# Substitutions in a nanobody against a pomegranate EF-hand protein

The nanobody covers a largely helical surface of an EF-hand domain-containing protein from Punica granatum, where exposed leucine, isoleucine and phenylalanine side chains are bordered by charged residues and polar loops.

Target sequence: MGHPKNLPESVAAAVMKKKIIKDHFRKFDQNGDGKLSLRELAMAFDRLGSTAPALRAIFAILKVDENHDGYISGHELDKLVEYVVERGYPVNDSLLN

Starting nanobody: QVQLQESGGGLVQAGGSLRLSCAASGNTSSIAAMGWYRQAPGKERELVASITSGGDTEYADSVKGRFTISRDNAKNTVYLQMNSLKPEDTAVYYCAALAVGPRGYNLNDFRAYYYWGQGTQVTVSS

Here is the predicted structure of the unmutated complex.
Amino acid sequence: MGHPKNLPESVAAAVMKKKIIKDHFRKFDQNGDGKLSLRELAMAFDRLGSTAPALRAIFAILKVDENHDGYISGHELDKLVEYVVERGYPVNDSLLN
Amino acid sequence: QVQLQESGGGLVQAGGSLRLSCAASGNTSSIAAMGWYRQAPGKERELVASITSGGDTEYADSVKGRFTISRDNAKNTVYLQMNSLKPEDTAVYYCAALAVGPRGYNLNDFRAYYYWGQGTQVTVSS
């Protein structure tokens, strides 16, 4: 990497992965109120391929829910994406569609 | 309703250990997970450790290897064993329970909601 404005391919892939994951979770906001409930989170984790989607949703809320209202909303969505990346979920065909 | 009672806080020298306890009573069957949060002066409350009803655990990076969360199902009690304590661990520690159940009159809607203990002070002196 000579020039700092030229992102390496691995960095560009990481940025794209985060965007794809963020868009994935946004799809599960079924009533459009900008909040993801425990149920919506569990469905989103199930689609990501989690073997324990309810468990993962519980841990995500505990870690990410800053106002402790039991939902993930607003800026917390970016924190959720970071949590998901830390867990190492692959981007597969279901996320790309 | 769920009630949570913490105990075991106090003053300890750096390098020392404390064991926190959190006893749950009331409608404990609704509890999906319990955990410990901490809040230092001027800081936001942060998750330290959590344990699900099935025994799965997660920890904040800052406490991994030093703190251990566990539960005694017979007593409806979770514990936080805190070893190798540092002055940075000084905070009020709050037990929390995340309960899950149908929203009021909407039986098709699941929601998560919190119950909190009153907090127990942990002070680590250098």
């Amino acid at each position: 990497m000579g020039h700092p404005k030229n992102l390496p391919e691995s960095v560009a892939a990481a940025v794209m992965k985060k965007k794809i994951i963020k868009d994935h979770f946004r799809k599960f906001d079924q009533n459009g109120d900008g909040k993801l409930s425990l149920r919506e989170l569990a469905m989103a984790f199930d689609r990501l391929g989690s073997t324990a989607p309810a468990l993962r949703a519980i841990f995500a809320i505990l870690k990410v829910d800053e106002n402790h209202d039991g939902y993930i909303s607003g800026h917390e969505l970016d924190k959720l994406v970071e949590y998901v990346v830390e867990r190492g979920y692959p981007v597969n065909d279901s996320l790309l569609n | 309703q769920v009630q949570l009672q913490e105990s075991g806080g106090g003053l300890v020298q750096a390098g020392g250990s404390l064991r926190l306890s959190c006893a749950a009573s009331g409608n404990t069957s609704s509890i999906a997970a319990m955990g410990w949060y901490r809040q230092a002066p001027g800081k936001e409350r942060e998750l330290v450790a959590s344990i699900t009803s099935g025994g799965d655990t997660e920890y904040a990076d800052s406490v991994k290897g030093r703190f251990t969360i566990s539960r005694d199902n017979a007593k409806n009690t979770v514990y936080l064993q805190m070893n190798s304590l540092k002055p940075e661990d000084t905070a009020v520690y709050y037990c929390a329970a995340l309960a899950v159940g149908p929203r009021g009159y909407n039986l098709n809607d699941f929601r998560a909601y919190y119950y909190w203990g009153q907090g127990t002070q942990v002070t680590v002196s250098s």

The structures are computed rather than measured, so every effect on binding is a prediction. Numbering is sequential along each chain, without an antibody scheme.

In the binder's CDR2, T52 and D56 rest against target L55 and F59, while E58 forms salt bridges with target R56 and R87. CDR3 covers target L38, I61, L62, D65 and H68. Each trial modifies the reference, meaning the best design so far, initially the starting nanobody.

## Trial 1: A32->F, E58->R, Y114->N

This variant ranks far lower than the reference. It cannot be placed reliably, so its contacts are unknown. Arginine plausibly repels target R56 and R87, and asparagine lacks the ring that lies against target I61, D65 and H68.

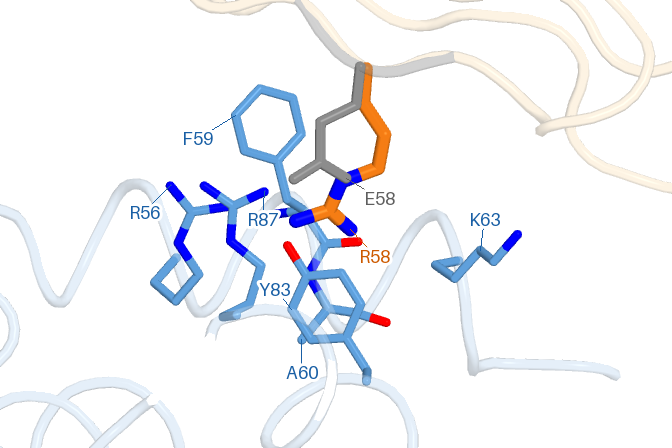
E58->R on the reference pose near target R56, F59, Y83 and R87, with the old side chain gray, the new orange and target residues blue. Here and below, any dashes link polar atoms that lie close in one sampled model; only those that persist from model to model count as bonds in the text.

## Trial 2: E58->I, Y114->L

The pair scores far below the reference, again without a dependable pose. These hydrocarbon side chains cannot supply the salt bridges or the hydrogen bonds to target Y83 and D65, which may explain the loss.

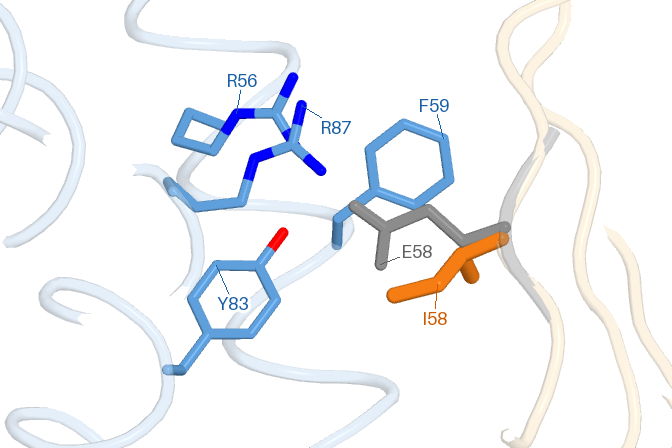
E58->I on the reference pose, with target R56, F59, Y83 and R87.

## Trial 3: S50->G, D56->E, L98->F

These substitutions are computed to be strongly unfavorable. Binder L98 normally sits against target I61 and L62, where a rigid ring may fit poorly. With the placement uncertain, either CDR2 substitution near target F59 could also be responsible.

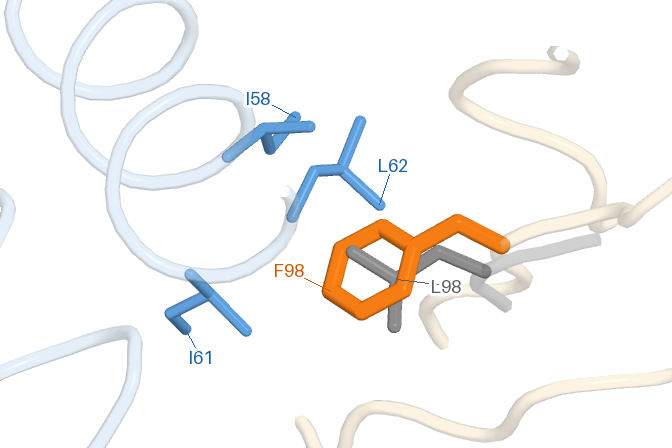
L98->F beside target I58, I61 and L62.

## Trial 4: S50->N, L98->F, N108->Y

The combination ranks far lower and yields no reliable complex. Binder S50 and N108 only graze the target in the reference. Suspicion falls again on F98, although its effect is not isolated.

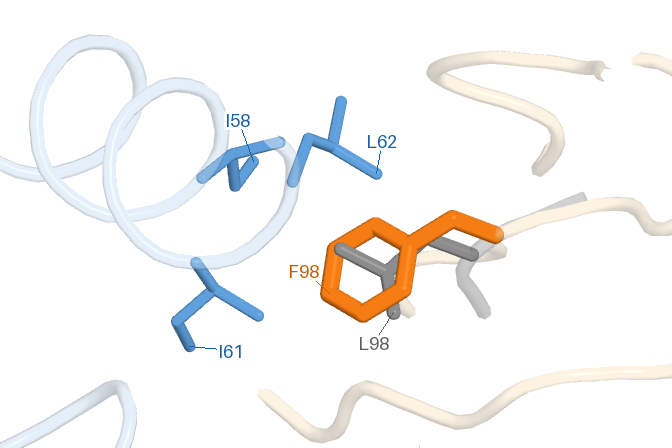
L98->F with target I58, I61 and L62.

## Trial 5: A33->I, D56->I

The isoleucine pair scores far below the reference and leaves the pose unresolved. Binder A33 lies just within reach of target I58 and L62, so a branched replacement might crowd them. Replacing binder D56 also alters a contact with target L55 and F59.

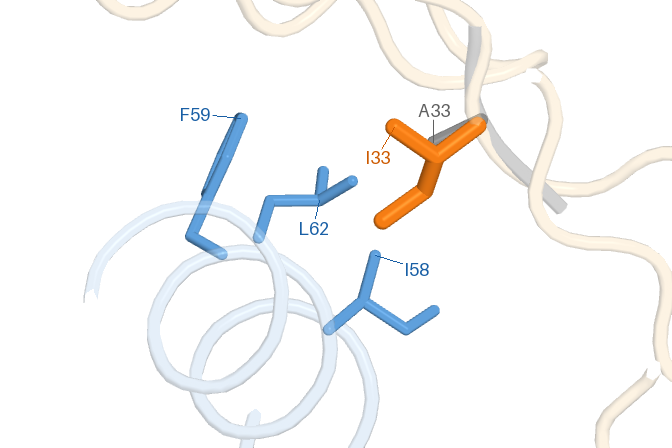
A33->I on the reference pose, near target I58, F59 and L62.

## Trial 6: S50->D, T57->Y, F110->Q

This set is computed to be highly unfavorable. The original residues make only marginal contacts, and no trustworthy pose shows the new ones. One possible cost is burying aspartate's charge beside the nonpolar target F59 and L62.

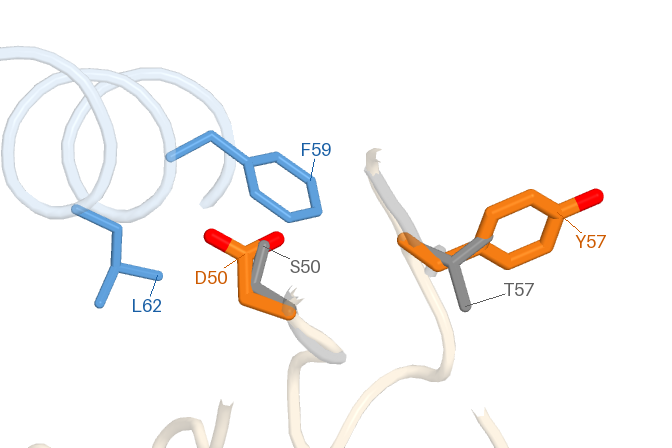
S50->D and T57->Y on the reference pose, with target F59 and L62.

## Trial 7: A112->V, Y114->W

This pair ranks higher and becomes the reference. Valine keeps alanine's contact with target L38 and also reaches I61 and G70. Tryptophan retains tyrosine's contacts with target I61, D65 and H68, including the hydrogen bond to D65, and adds L62.

Both substitutions appear to cover more nonpolar surface while preserving existing interactions; tryptophan offers a broader ring system that can still donate a hydrogen bond. Their separate contributions are unknown.

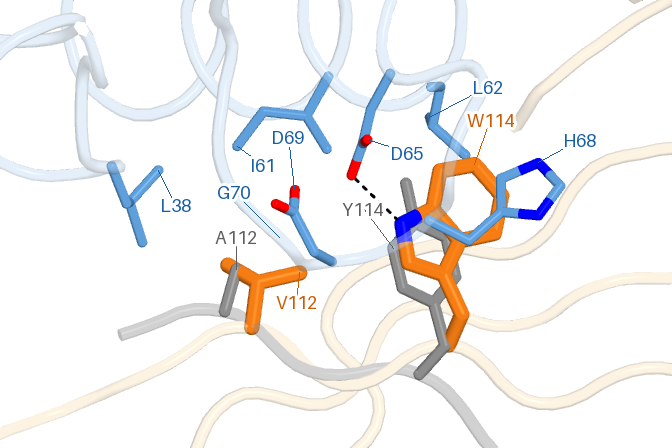
Y114->W and A112->V against target L38, I61, L62, D65, H68 and G70.

## Trial 8: S50->P, T52->D

The variant scores far below the new reference. Proline makes fuller contact with target F59, and aspartate meets L55 and F59 as threonine does, so contacts alone do not explain the drop. Backbone strain or charge against a nonpolar patch might.

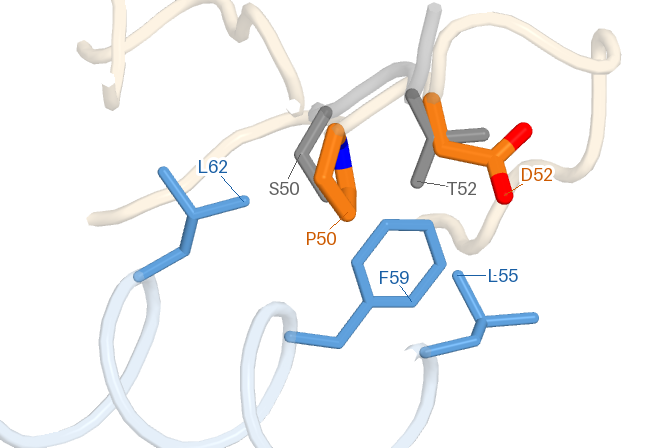
T52->D and S50->P near target L55, F59 and L62.

## Trial 9: M34->S, L107->S, N108->P

Together these rank far lower. None of the original residues contacts the target consistently, but S34 now brushes target L62 and binder V112 loses target I61. Removing methionine from a typically buried position may disturb support for the loops.

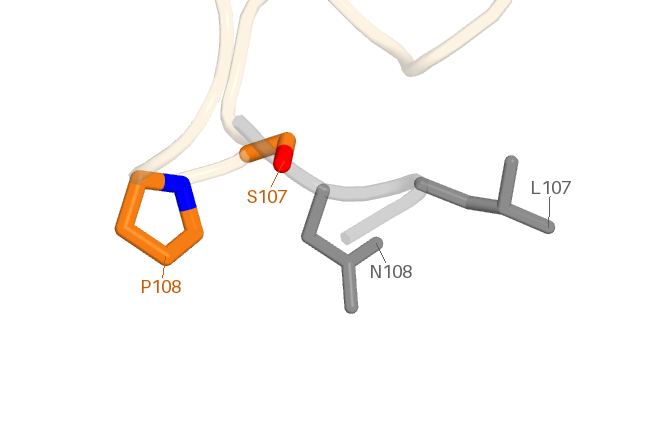
N108->P and L107->S, with the old binder laid onto the new pose and no target residue close enough to draw.

## Trial 10: E58->I, W114->M

The computed effect is strongly unfavorable, with no credible placement. As in trial 2, nonpolar replacements remove the groups that bond to target R56, R87, Y83 and D65, a likely cost.

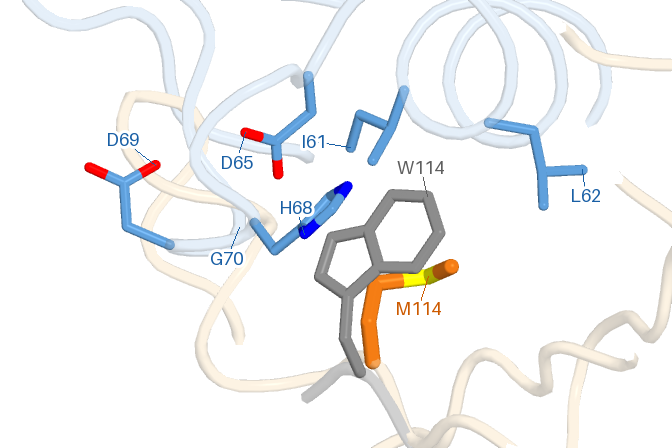
W114->M on the reference pose, with target I61, L62, D65 and H68.

## Trial 11: E58->Y, R103->Y

This design ranks far below the reference. Binder Y58 keeps target F59 and hydrogen-bonds to K63, but the salt bridges and the bond to target Y83 disappear. Binder position 103 also loses a faint contact with target Y71. The new hydrogen bond seems a poor exchange for charge pairing.

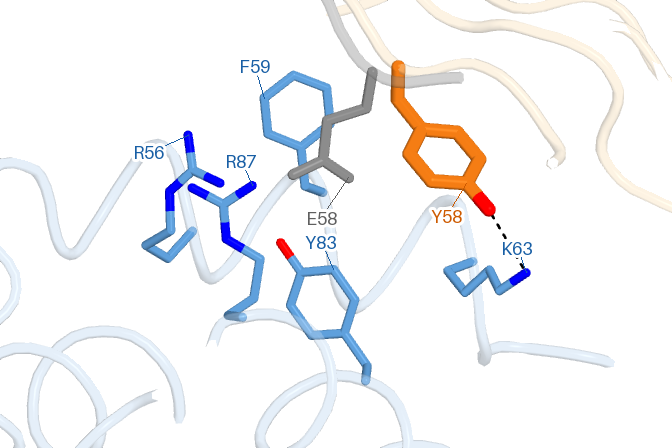
E58->Y among target R56, F59, K63, Y83 and R87.

## Trial 12: N108->P, F110->Y, Y113->R

These substitutions are computed to be favorable and join V112 and W114 in the reference. None of these positions holds a persistent target contact before or after. However, neighboring binder D109 gains a hydrogen bond to target S37 and a contact with R39.

The benefit may therefore come through the shape of CDR3. Proline restricts the backbone, but cannot take sole credit, and it also appears in the unfavorable trial 9.

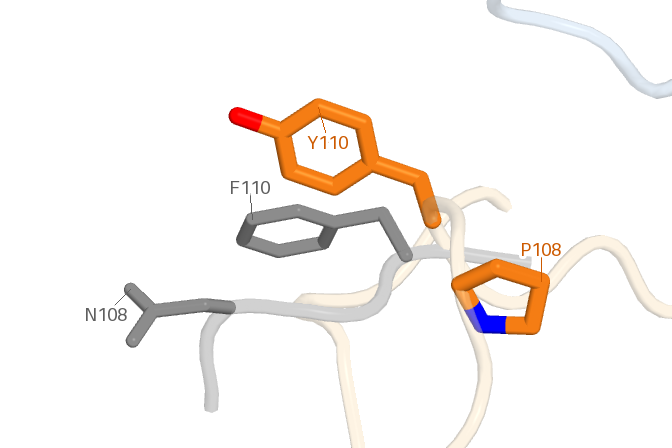
N108->P and F110->Y, with the old binder laid onto the new pose and no target residue within drawing range.

## Trial 13: A32->G, N106->G

The glycine pair scores below the reference. Binder position 32 loses its light touch on target I58, and binder D109 loses target R39, although binder Y110 gains target L38. Added flexibility may unsettle the loops.

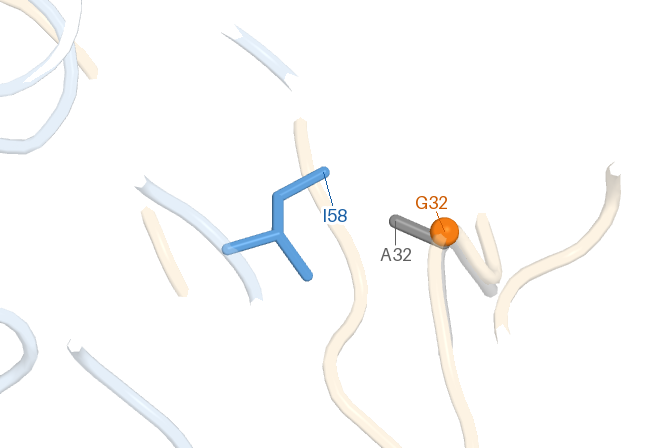
A32->G beside target I58.

## Trial 14: D56->L, E58->Q, V112->Y

This variant ranks far lower. Binder Y112 adds contacts with target I61 and Y71, and hydrogen-bonds to D65 and the backbone of G70 and Y71, while binder W114 no longer rests against D65. Binder L56 loses target L55, and Q58 keeps the bond to target Y83 but forms no salt bridges. The added contacts apparently cannot offset the losses, among which the missing charge is a plausible cause.

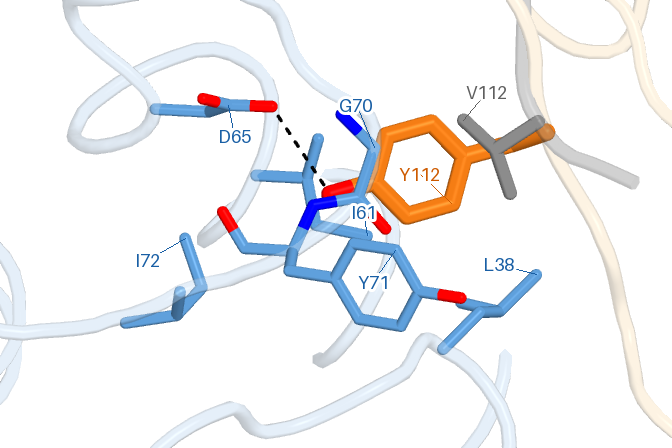
V112->Y with target L38, I61, D65, G70 and Y71.

## Trial 15: A33->G, N106->G

The result is about level with the reference, which is retained. G33 skims target I58 and L62 as alanine does. Binder A32 and L98 gain contact with target I58, and S50 with F59, without evident benefit. Since N106->G is shared with trial 13, A32->G is the likelier liability there.

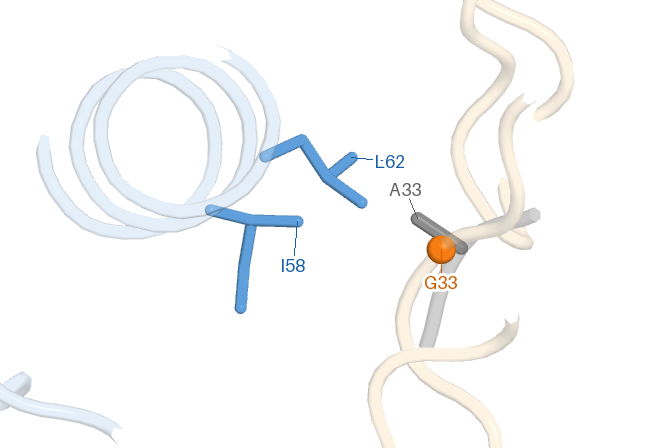
A33->G near target I58 and L62.

## Trial 16: T52->P, L98->N

This pair is computed to be strongly unfavorable, and its pose is uncertain. Proline may distort CDR2 at target L55 and F59, while asparagine offers a polar amide to the nonpolar I61 and L62.

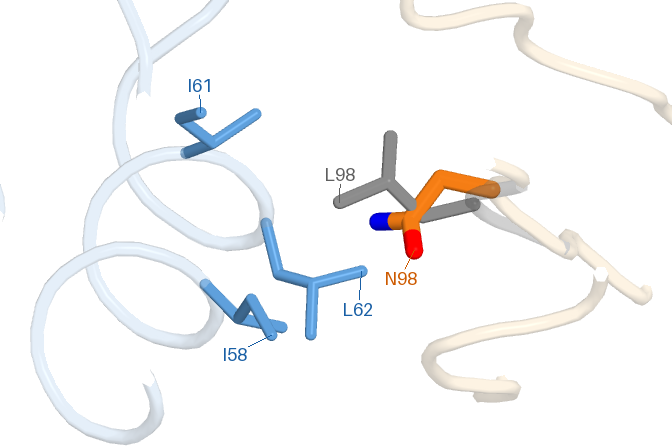
L98->N on the reference pose, with target I58, I61 and L62.

## Trial 17: S50->L, L98->W

The variant scores far below the reference and cannot be positioned with confidence. Both original residues lie near target L62, so enlarging them may overcrowd the center of the interface.

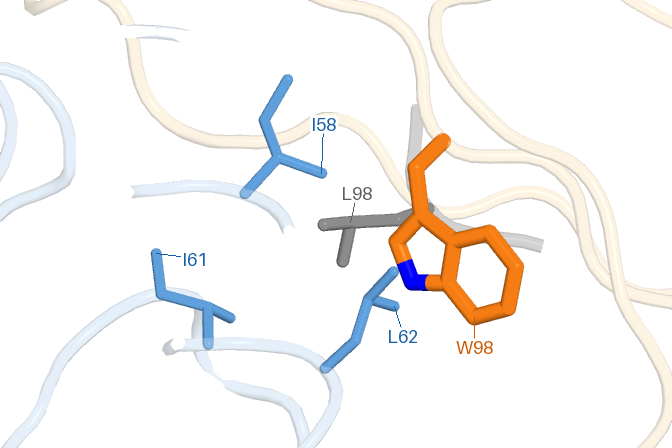
L98->W beside target I58, I61 and L62.

## The resulting design: N108->P, F110->Y, A112->V, Y113->R, Y114->W

The best design combines trials 7 and 12. It ranks higher than the start, with moderate confidence in its predicted interface.

Final sequence: QVQLQESGGGLVQAGGSLRLSCAASGNTSSIAAMGWYRQAPGKERELVASITSGGDTEYADSVKGRFTISRDNAKNTVYLQMNSLKPEDTAVYYCAALAVGPRGYNLPDYRVRWYWGQGTQVTVSS

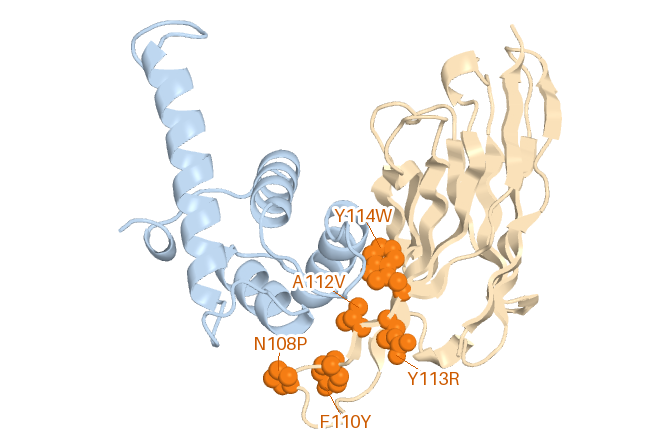
The final complex, with the target pale blue, the binder pale orange and side chains that differ from the start as orange spheres.

## What this target wants from a binder

The predictions favor a nonpolar center with matched polar edges. Binder E58 supplies negative charge for target R56 and R87, and L98 supplies a medium-sized aliphatic group for target I61 and L62. The binder's compact T52 and D56 cover target L55 and F59. Its framework residues Y37, L47 and W116 also make contact, but are untested.

In CDR3, the predictions favor a small branched side chain at 112, a broad aromatic hydrogen-bond donor at 114, and a loop that presents D109 to target S37 and R39.

They disfavor designs that remove the negative charge at binder position 58, lose the aromatic ring at 114, or replace S50, T52, D56 or L98. Because every trial combines substitutions, these preferences are inferred from recurring patterns.